Researcher: The target is an AraC/XylS-type helix-turn-helix protein from Nocardia sp. MDA0666, possibly just one domain of it: MVRSLVRQVGELHAGHGDWTAVDFAVAYSSALVLLDGALNHDRTRVAAGGRYANLAARAREVMEIHAGDSRLTPDAVAGLCGCSRRTLHSALTEATGLAPAALLRTIRLDRARRRLSSPLPVDMDTVAHQAGFTTTRRFREAFQRRYGRSPEQMRAELYGP

The starting design is a 69-residue minibinder: MSEEEVTEDDLEDMEMTLEVMAEKEEDLAKRVEESGGEDEELLAALRLIRTMRSYYRELVERAREALEQ

Predicted starting complex, target first:
Amino acid sequence: MVRSLVRQVGELHAGHGDWTAVDFAVAYSSALVLLDGALNHDRTRVAAGGRYANLAARAREVMEIHAGDSRLTPDAVAGLCGCSRRTLHSALTEATGLAPAALLRTIRLDRARRRLSSPLPVDMDTVAHQAGFTTTRRFREAFQRRYGRSPEQMRAELYGP
Amino acid sequence: MSEEEVTEDDLEDMEMTLEVMAEKEEDLAKRVEESGGEDEELLAALRLIRTMRSYYRELVERAREALEQ
């Protein structure tokens, strides 16, 4: 409901001093999707109702298959799906609330987390590269933001000294 | 300051979102006018999108500056 969204947006700026510009961008994209749903309840294309549902599923599949290649970009995903970058943006935000770059980063981080759960020896530069990050520093920062701890800390919690 | 570096792909996405906000604001303004300004939910939505767009424009500028270093 619109009144709930007004309160939620106000709270974003009051209570999230540790959020980055990207964190706010994700929250705003999600709020836009909810606003559309609230205002278009009789005429809305619910998430299952448009040509975009199939595109979003294909785009997520392309991302899952190719995330480990750091050269995969949202533009490349759009190309593999046979659509424009703008169409990809619309499809993914409607389906997931996440824009393409944010969704791809989430997929890469989830892959890295799964790798860290393996008992096999790990090197953080290797984990970052195989997850598709261009630098280990960017990997560590994104990982910390998503999971609340460093990759090294998460590994230590699973396997200890 | 735990700020993740913004990528060029992030900025492009954010610029597209800002364009979407402008389109939604225009549509909501038309719907408010067509309702004669009597639909309180549409009025609240129009104010909300205007506020969101104002803050989001600032986020886009910060992202551009971060990439230019």
């Amino acid at each position: 409901m619109v009144r709930s969204l007004v309160r939620q947006v106000g709270e974003l700026h009051a209570g999230h001093g540790d959020w980055t510009a990207v964190d706010f961008a994700v929250a705003y994209s999600s709020a836009l999707v909810l606003l559309d749903g609230a205002l278009n309840h009789d005429r809305t294309r619910v998430a299952a109702g448009g040509r975009y549902a199939n595109l979003a599923a294909r785009a997520r599949e392309v991302m899952e298959i190719h995330a480990g290649d750091s050269r995969l970009t949202p533009d490349a995903v759009a190309g593999l799906c046979g659509c424009s970058r703008r169409t990809l943006h619309s499809a993914l935000t409607e389906a997931t609330g996440l824009a393409p770059a944010a969704l791809l980063r989430t997929i890469r981080l989830d892959r890295a987390r799964r790798r860290l759960s393996s008992p096999l020896p790990v090197d953080m530069d290797t984990v970052a590269h195989q997850a598709g990050f261009t630098t280990t520093r960017r990997f560590r920062e994104a990982f910390q933001r998503r999971y609340g701890r460093s990759p090294e800390q998460m590994r230590a919690e699973l396997y200890g000294p | 300051m735990s700020e993740e570096e913004v990528t060029e792909d992030d900025l492009e996405d954010m610029e597209m979102t800002l364009e979407v906000m402008a389109e939604k604001e225009e549509d909501l303004a038309k719907r408010v006018e067509e309702s004669g300004g009597e639909d309180e939910e549409l009025l609240a939505a129009l104010r909300l999108i205007r506020t969101m767009r104002s803050y989001y424009r600032e986020l886009v500028e910060r992202a551009r500056e971060a990439l230019e270093q």

What does the site look like?

Modeller: The binder has an N-terminal loop and two helices. The loop and first helix bring acidic side chains to target arginines, including Arg85, Arg86 and Arg105. The second helix covers a largely hydrophobic stretch that includes target Val9, Phe24, Tyr28 and Leu32. All structures here are computed, and every binding verdict comes from them, with nothing measured. Each variant is built on, and compared with, the best design so far, the incumbent.

Researcher: How would you classify the variant with p.Ser2Phe, p.Glu12Ile and p.Glu19Pro?

Modeller: Strongly affinity-reducing, as predicted. Phe2 settles against target residues 18 to 20, but the salt bridges from Glu12 to target Arg85 and Glu19 to target Arg86 disappear. Proline may also disrupt the first helix.

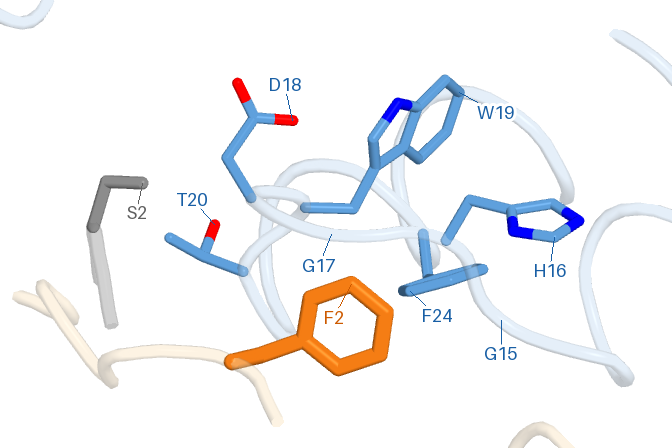
Position 2 in p.Ser2Phe near target Asp18, Trp19 and Thr20, with the old binder laid onto the new pose (old side chain gray, new orange, target blue). These views use one predicted model apiece and draw its polar contacts as dashes; the text counts only contacts that most of the models share.

Researcher: Do p.Glu4Trp, p.Met16Gln and p.Tyr55Leu weaken or strengthen binding?

Modeller: They greatly weaken predicted binding, and the binder can't be placed reliably. Glu4 paired with target Arg105 and Arg145, Met16 lay against target Arg85, Arg86 and His89, and Tyr55 against target His13 and Tyr28. Any of these replacements could be responsible.

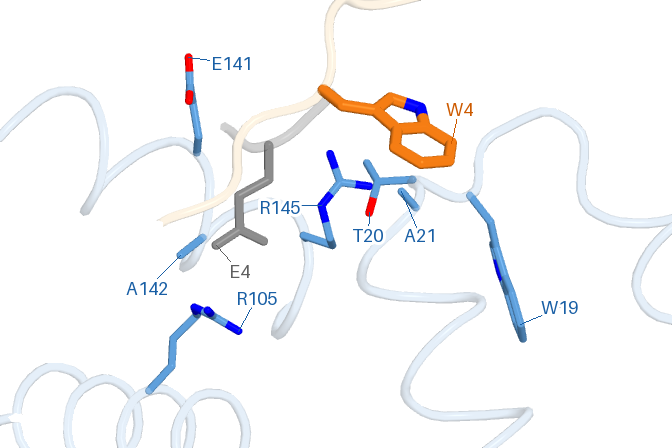
The p.Glu4Trp replacement near target Arg105 and Arg145, with the variant laid onto the earlier design's pose.

Researcher: Are p.Thr7Trp, p.Asp13Val and p.Glu41Met bad news?

Modeller: Yes, modelled binding suffers badly, with no trustworthy pose. Thr7 only grazed the target and Glu41 touched target Val2. Asp13 is my suspect, because valine can't reproduce its salt bridge to target Arg85 or its hydrogen bond to the backbone of target Ala101.

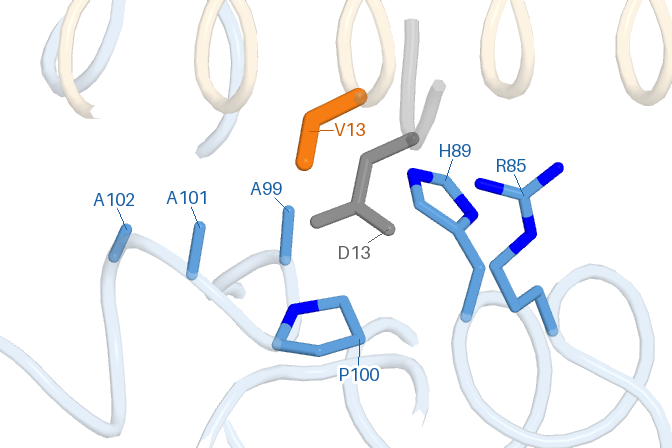
The p.Asp13Val replacement with target Arg85, His89 and Ala101.

Researcher: Where do you put p.Glu4Tyr, p.Lys24Pro and p.Ala44Gly?

Modeller: Predicted to be strongly affinity-reducing. The pose shifts. Tyr4 hydrogen-bonds to target Arg105 but gives up the glutamate's salt bridges, Pro24 loses the bridge to target Asp36, and Gly44 makes no lasting contact. Proline and glycine probably destabilize their helices too.

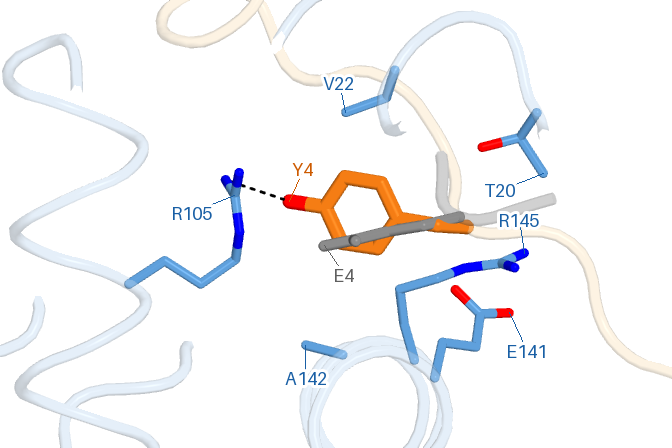
The p.Glu4Tyr replacement with target Val22, Arg105 and Arg145.

Researcher: Is binding weaker or stronger with p.Asp10Tyr, p.Met21Phe and p.Ile49Tyr?

Modeller: Far weaker in the prediction, which finds no dependable placement. Asp10 had a salt bridge to target Arg105, Met21 rested on target Leu32, and Ile49 brushed that leucine. The lost charge or the aromatic bulk could explain it.

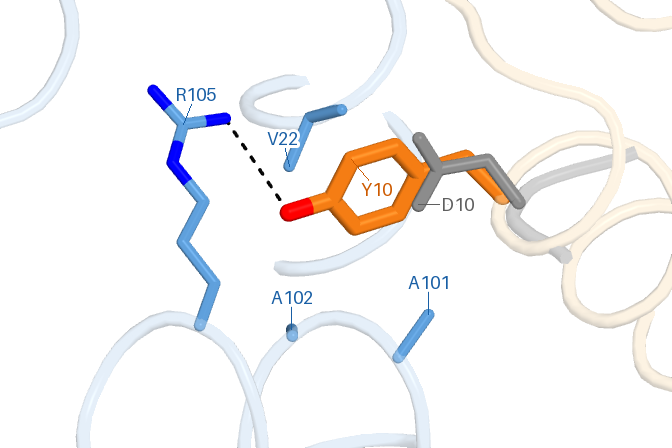
The p.Asp10Tyr replacement with target Val22 and Arg105.

Researcher: Frankly, does p.Met16Ile hurt?

Modeller: No, predicted binding rises, and this becomes the incumbent. Isoleucine in the first helix meets the same target residues as methionine: Arg85, Arg86 and His89. Binder Asp10 gains target Val22, while the loop loses some contacts. That doesn't explain the gain, though a less flexible hydrophobic side chain may be easier to hold in place.

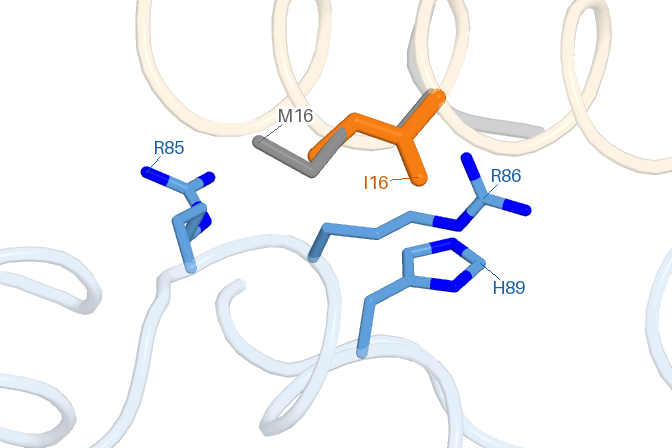
The p.Met16Ile replacement with target Arg85, Arg86 and His89.

Researcher: Classify p.Asp10Glu, p.Arg31Lys and p.Met52Phe.

Modeller: Affinity-reducing, by the computation. Glu10 keeps the bridge to target Arg105 but leaves target Val22. Lys31 lacks the arginine's hydrogen bonds to target Leu39 and Asn40. Phe52 trades target Leu32 for Phe24 and Ala27, so the rigid ring may fit less well than methionine.

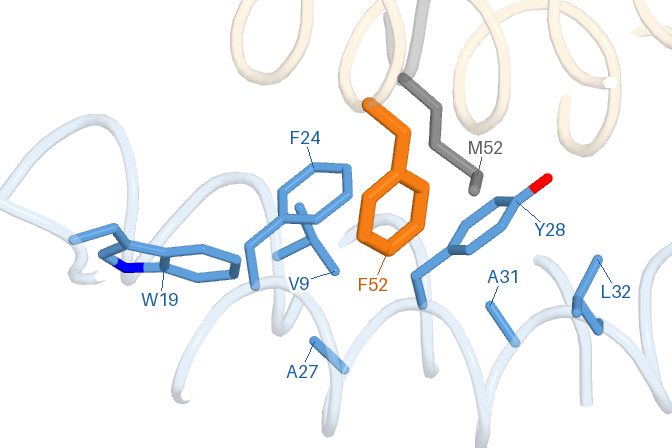
The p.Met52Phe replacement with target Val9, Phe24, Tyr28 and Leu32.

Researcher: Which way do p.Arg50Lys, p.Tyr55Gly and p.Leu59Phe move binding?

Modeller: Neither way; predicted binding is steady, so the incumbent stays. Position 50 has no stable contact. Gly55 largely gives up target Val9, His13 and Tyr28, and Phe59 keeps only target Phe24. The tyrosine may be dispensable, or new salt bridges from the loop may compensate.

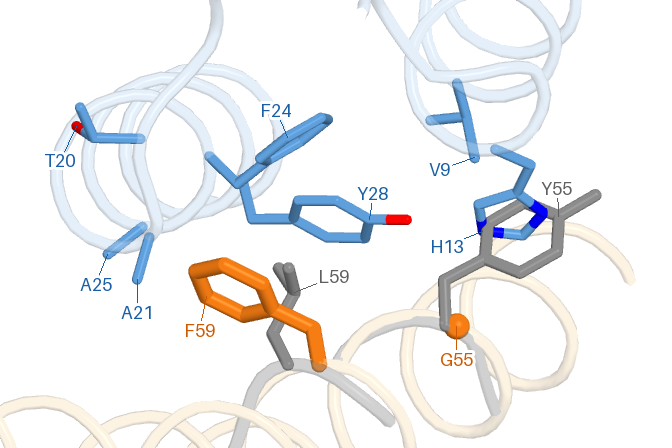
The p.Leu59Phe and p.Tyr55Gly replacements with target His13, Phe24 and Tyr28.

Researcher: Do p.Glu5Lys, p.Glu12Arg and p.Tyr55Phe spell trouble?

Modeller: No, the prediction is neutral, and they aren't kept. Lys5 sits near the like-charged target Arg137. Arg12 loses the bridge to target Arg85, but also removes a negative charge beside target Asp75, which may offset that. Phe55 retains target His13 and Tyr28 and swaps Val9 for Phe24.

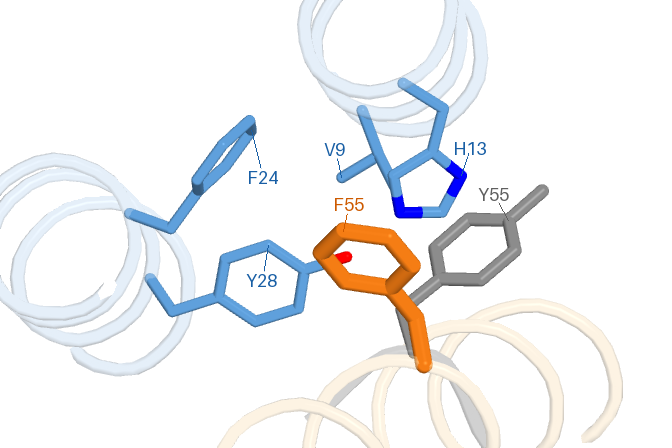
The p.Tyr55Phe replacement with target Val9, His13, Phe24 and Tyr28.

Researcher: What class do p.Glu12Leu, p.Ile16Gln and p.Glu58His fall into?

Modeller: Affinity-reducing, as modelled. Leu12 touches target Arg85 without a salt bridge, and Gln16 lets go of that arginine. Position 58 stays off the interface. Since losing Glu12 was tolerated in the previous variant, I lean toward the polar glutamine as the cause.

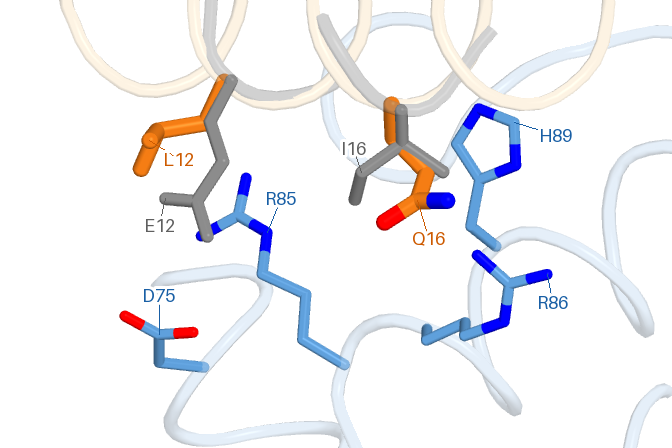
The p.Ile16Gln and p.Glu12Leu replacements with target Asp75, Arg85, Arg86 and His89.

Researcher: Do p.Glu12Arg, p.Lys24Arg and p.Ala44Met loosen or tighten binding?

Modeller: Neither, in the prediction, so the incumbent stands. Arg24 preserves the bridge to target Asp36 and adds target Leu32. Met44 reaches target Val2, Arg3 and Val6, where alanine hardly made contact. Repulsion between binder Arg12 and target Arg85 may cancel those additions.

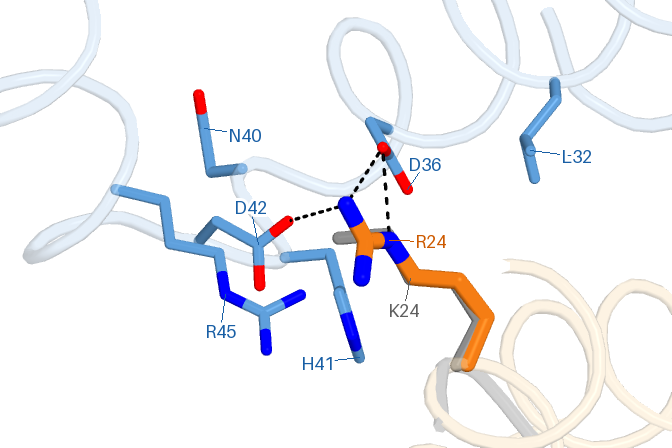
The p.Lys24Arg replacement with target Leu32 and Asp36.

Researcher: Is there a cost to p.Leu28Ile, p.Met52Arg and p.Glu58Val?

Modeller: Yes, expected binding suffers. Ile28 still meets target Leu39, and Val58 makes no steady contact. Arg52 keeps target Val9 and Tyr28 but exchanges Ala31 and Leu32 for His13. A charge probably suits this hydrophobic patch poorly.

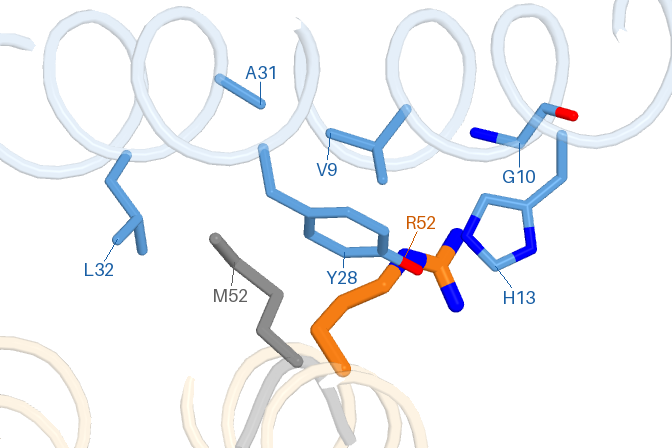
The p.Met52Arg replacement with target Val9, His13, Tyr28 and Leu32.

Researcher: How do you rate p.Glu4Asp, p.Glu5Asp and p.Val20Lys?

Modeller: Predicted neutral, and not carried forward. Asp4 loses a marginal contact, while Asp5 exchanges target Thr20 for a salt bridge to Arg145. In the first helix, Lys20 touches target His89 where valine touched target Leu32. The trades seem to balance.

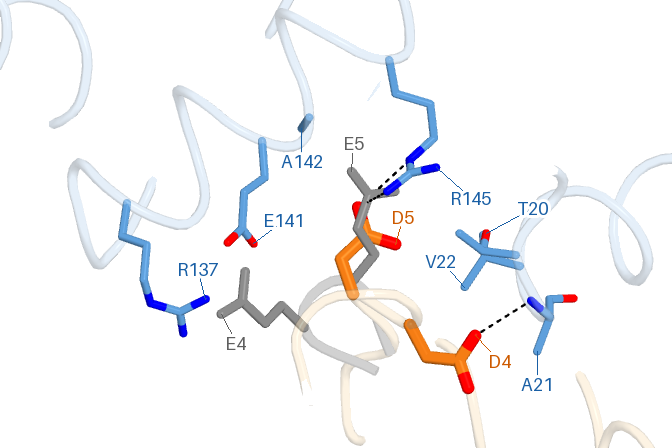
The p.Glu5Asp and p.Glu4Asp replacements with target Thr20, Arg137 and Arg145.

Researcher: Do p.Val20Lys, p.Tyr55Asn and p.Leu59Val weaken or strengthen binding?

Modeller: They strengthen predicted binding, and all three enter the incumbent. Lys20 now keeps target Leu32 while hydrogen-bonding to target His89 and Ser90, a good use of a long chain with a polar tip. The smaller Asn55 retains only target Tyr28, and Val59 keeps target Ala21 and Phe24. Lys20 also appeared in the preceding neutral variant, so the credit stays with the combination.

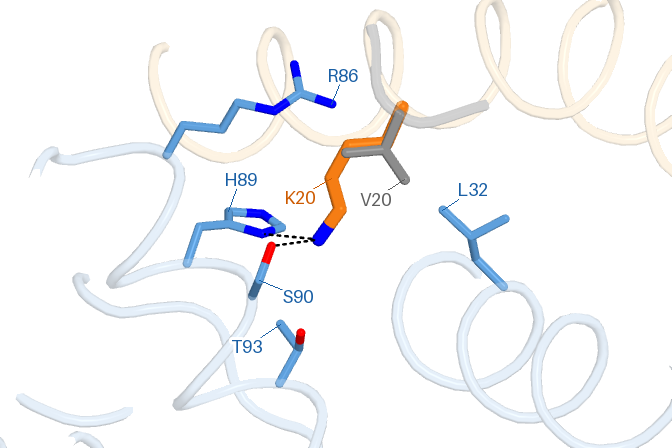
The p.Val20Lys replacement with target Leu32, His89 and Ser90.

Researcher: Should I worry about p.Arg31Phe, p.Glu41Gln and p.Leu48Ile?

Modeller: Yes, computed binding falls. Phe31 loses what were by now faint contacts, and Gln41 still touches target Val2. Ile48, in the second helix, gains that valine but drops target Val9 and Leu35. Leucine's shape may fill this hydrophobic site better.

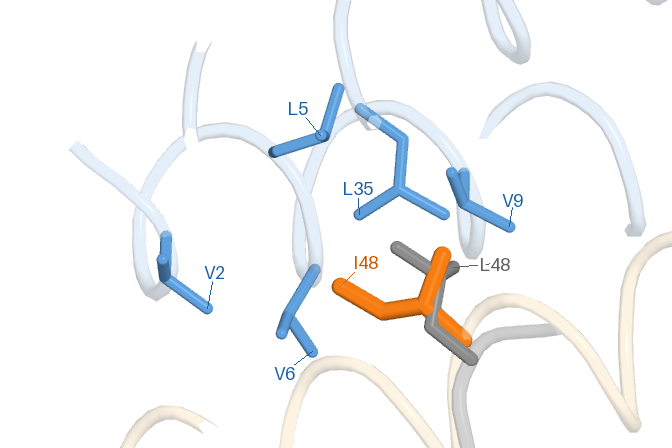
The p.Leu48Ile replacement with target Val2, Leu5, Val6, Val9 and Leu35.

Researcher: Is p.Glu3Phe enhancing, reducing or neutral?

Modeller: Neutral by prediction, so it isn't adopted. The glutamate only skimmed target Glu141, whereas the ring lies against target Thr20, Ala21 and Phe24. However, binder Glu5 loses its bridges to target Arg137 and Arg138, so the loop appears to trade one hold for another.

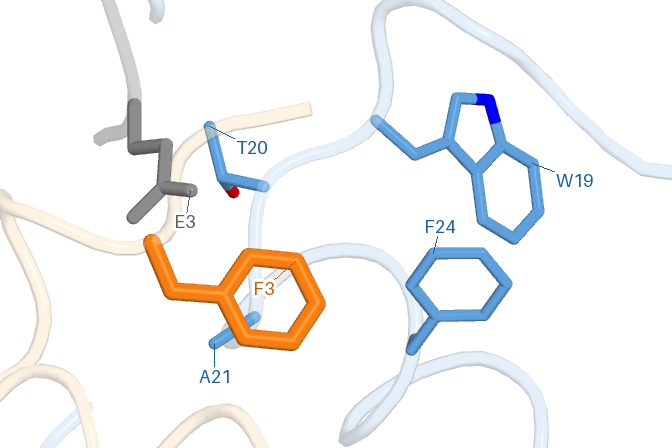
The p.Glu3Phe replacement near target Thr20, Ala21 and Phe24, with the old binder laid onto the new pose.

Researcher: Does p.Ser2Asn shift binding either way?

Modeller: No, modelled binding holds steady, and the incumbent remains. Serine has no persistent contact at this tip of the loop, and asparagine just brushes target Thr20.

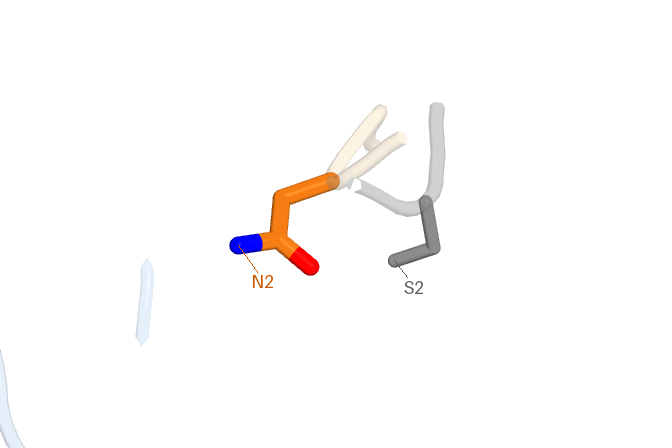
The p.Ser2Asn replacement, with no target residue close enough to be drawn.

Researcher: Are p.Glu12Asp, p.Leu48Asp and p.Val59Leu bad for binding?

Modeller: Yes, predicted binding suffers. Asp12 keeps the bridge to target Arg85, and Leu59 adds target His13 and Ala25. But Asp48 abandons target Leu5, Val6, Val9 and Leu35 for Arg3. Leaving that hydrophobic cluster uncovered is the likeliest cost.

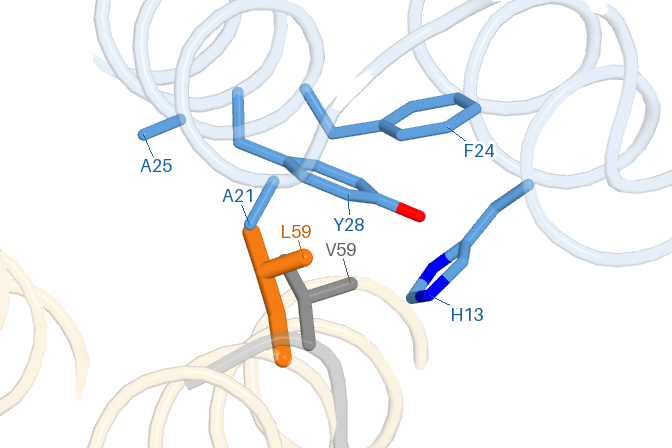
The p.Val59Leu replacement with target His13, Ala21, Phe24 and Ala25.

Researcher: Classify p.Ser2Asn, p.Glu5Gly and p.Ala44Leu.

Modeller: Predicted affinity-enhancing, and all three are kept. Asn2 makes no stable contact and was neutral alone. Gly5 gives up bridges to target Arg137 and Arg138 but escapes the like-charged target Glu141, and its flexibility may help binder Glu4 form new hydrogen bonds with target Thr20 and Ala21. Leu44 reaches target Arg3, which alanine didn't. Their contributions can't be separated.

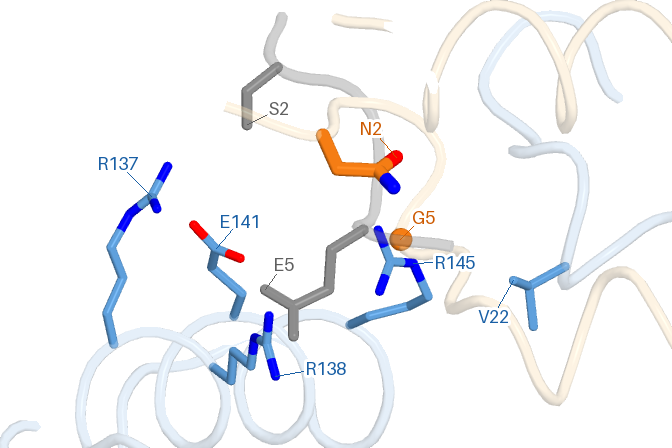
The p.Glu5Gly and p.Ser2Asn replacements with target Val22, Arg137, Arg138 and Glu141.

Researcher: Which design is best overall?

Modeller: That last variant, which carries p.Ser2Asn, p.Glu5Gly, p.Met16Ile, p.Val20Lys, p.Ala44Leu, p.Tyr55Asn and p.Leu59Val. Its modelled interface is confident, and it is predicted to bind far better than the start. Its sequence is: MNEEGVTEDDLEDMEITLEKMAEKEEDLAKRVEESGGEDEELLLALRLIRTMRSNYREVVERAREALEQ

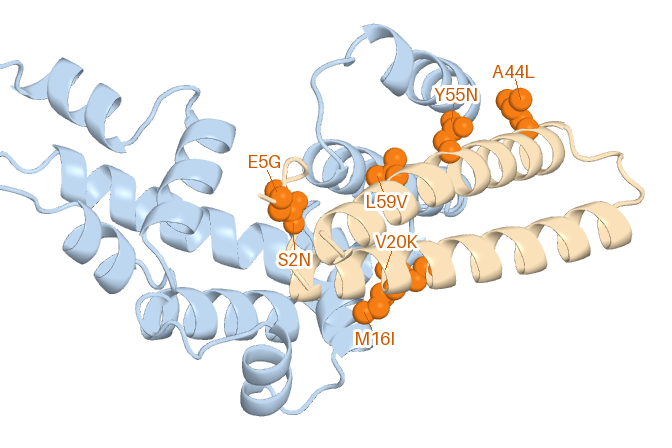
The whole final complex, with the target pale blue, the binder pale orange and side chains that differ from the start as orange spheres.

Researcher: So what does this target want from a binder?

Modeller: The predictions favor an acidic first helix, with Asp10 facing target Arg105, Asp13 facing target Arg85, and Glu19 and Glu23 facing target Arg86. Between these, they favor isoleucine at 16 and, in combination, lysine at 20 reaching target His89 and Ser90. Position 24 appears to suit a positive side chain for target Asp36.

On the second helix, they favor Leu48 against target Leu5, Val6, Val9 and Leu35, and Met52 against target Val9, Tyr28, Ala31 and Leu32. Position 44 accepts a larger hydrophobic residue, while 55 and 59 can be smaller. Extra loop contacts alone are no guarantee of a predicted gain.

Avoid proline in the first helix, loss of the acids at 10 and 13, glutamine at 16, large aromatics at 4, and charge or altered shape at 48 and 52. Each of those came with other replacements, so these warnings are inferences.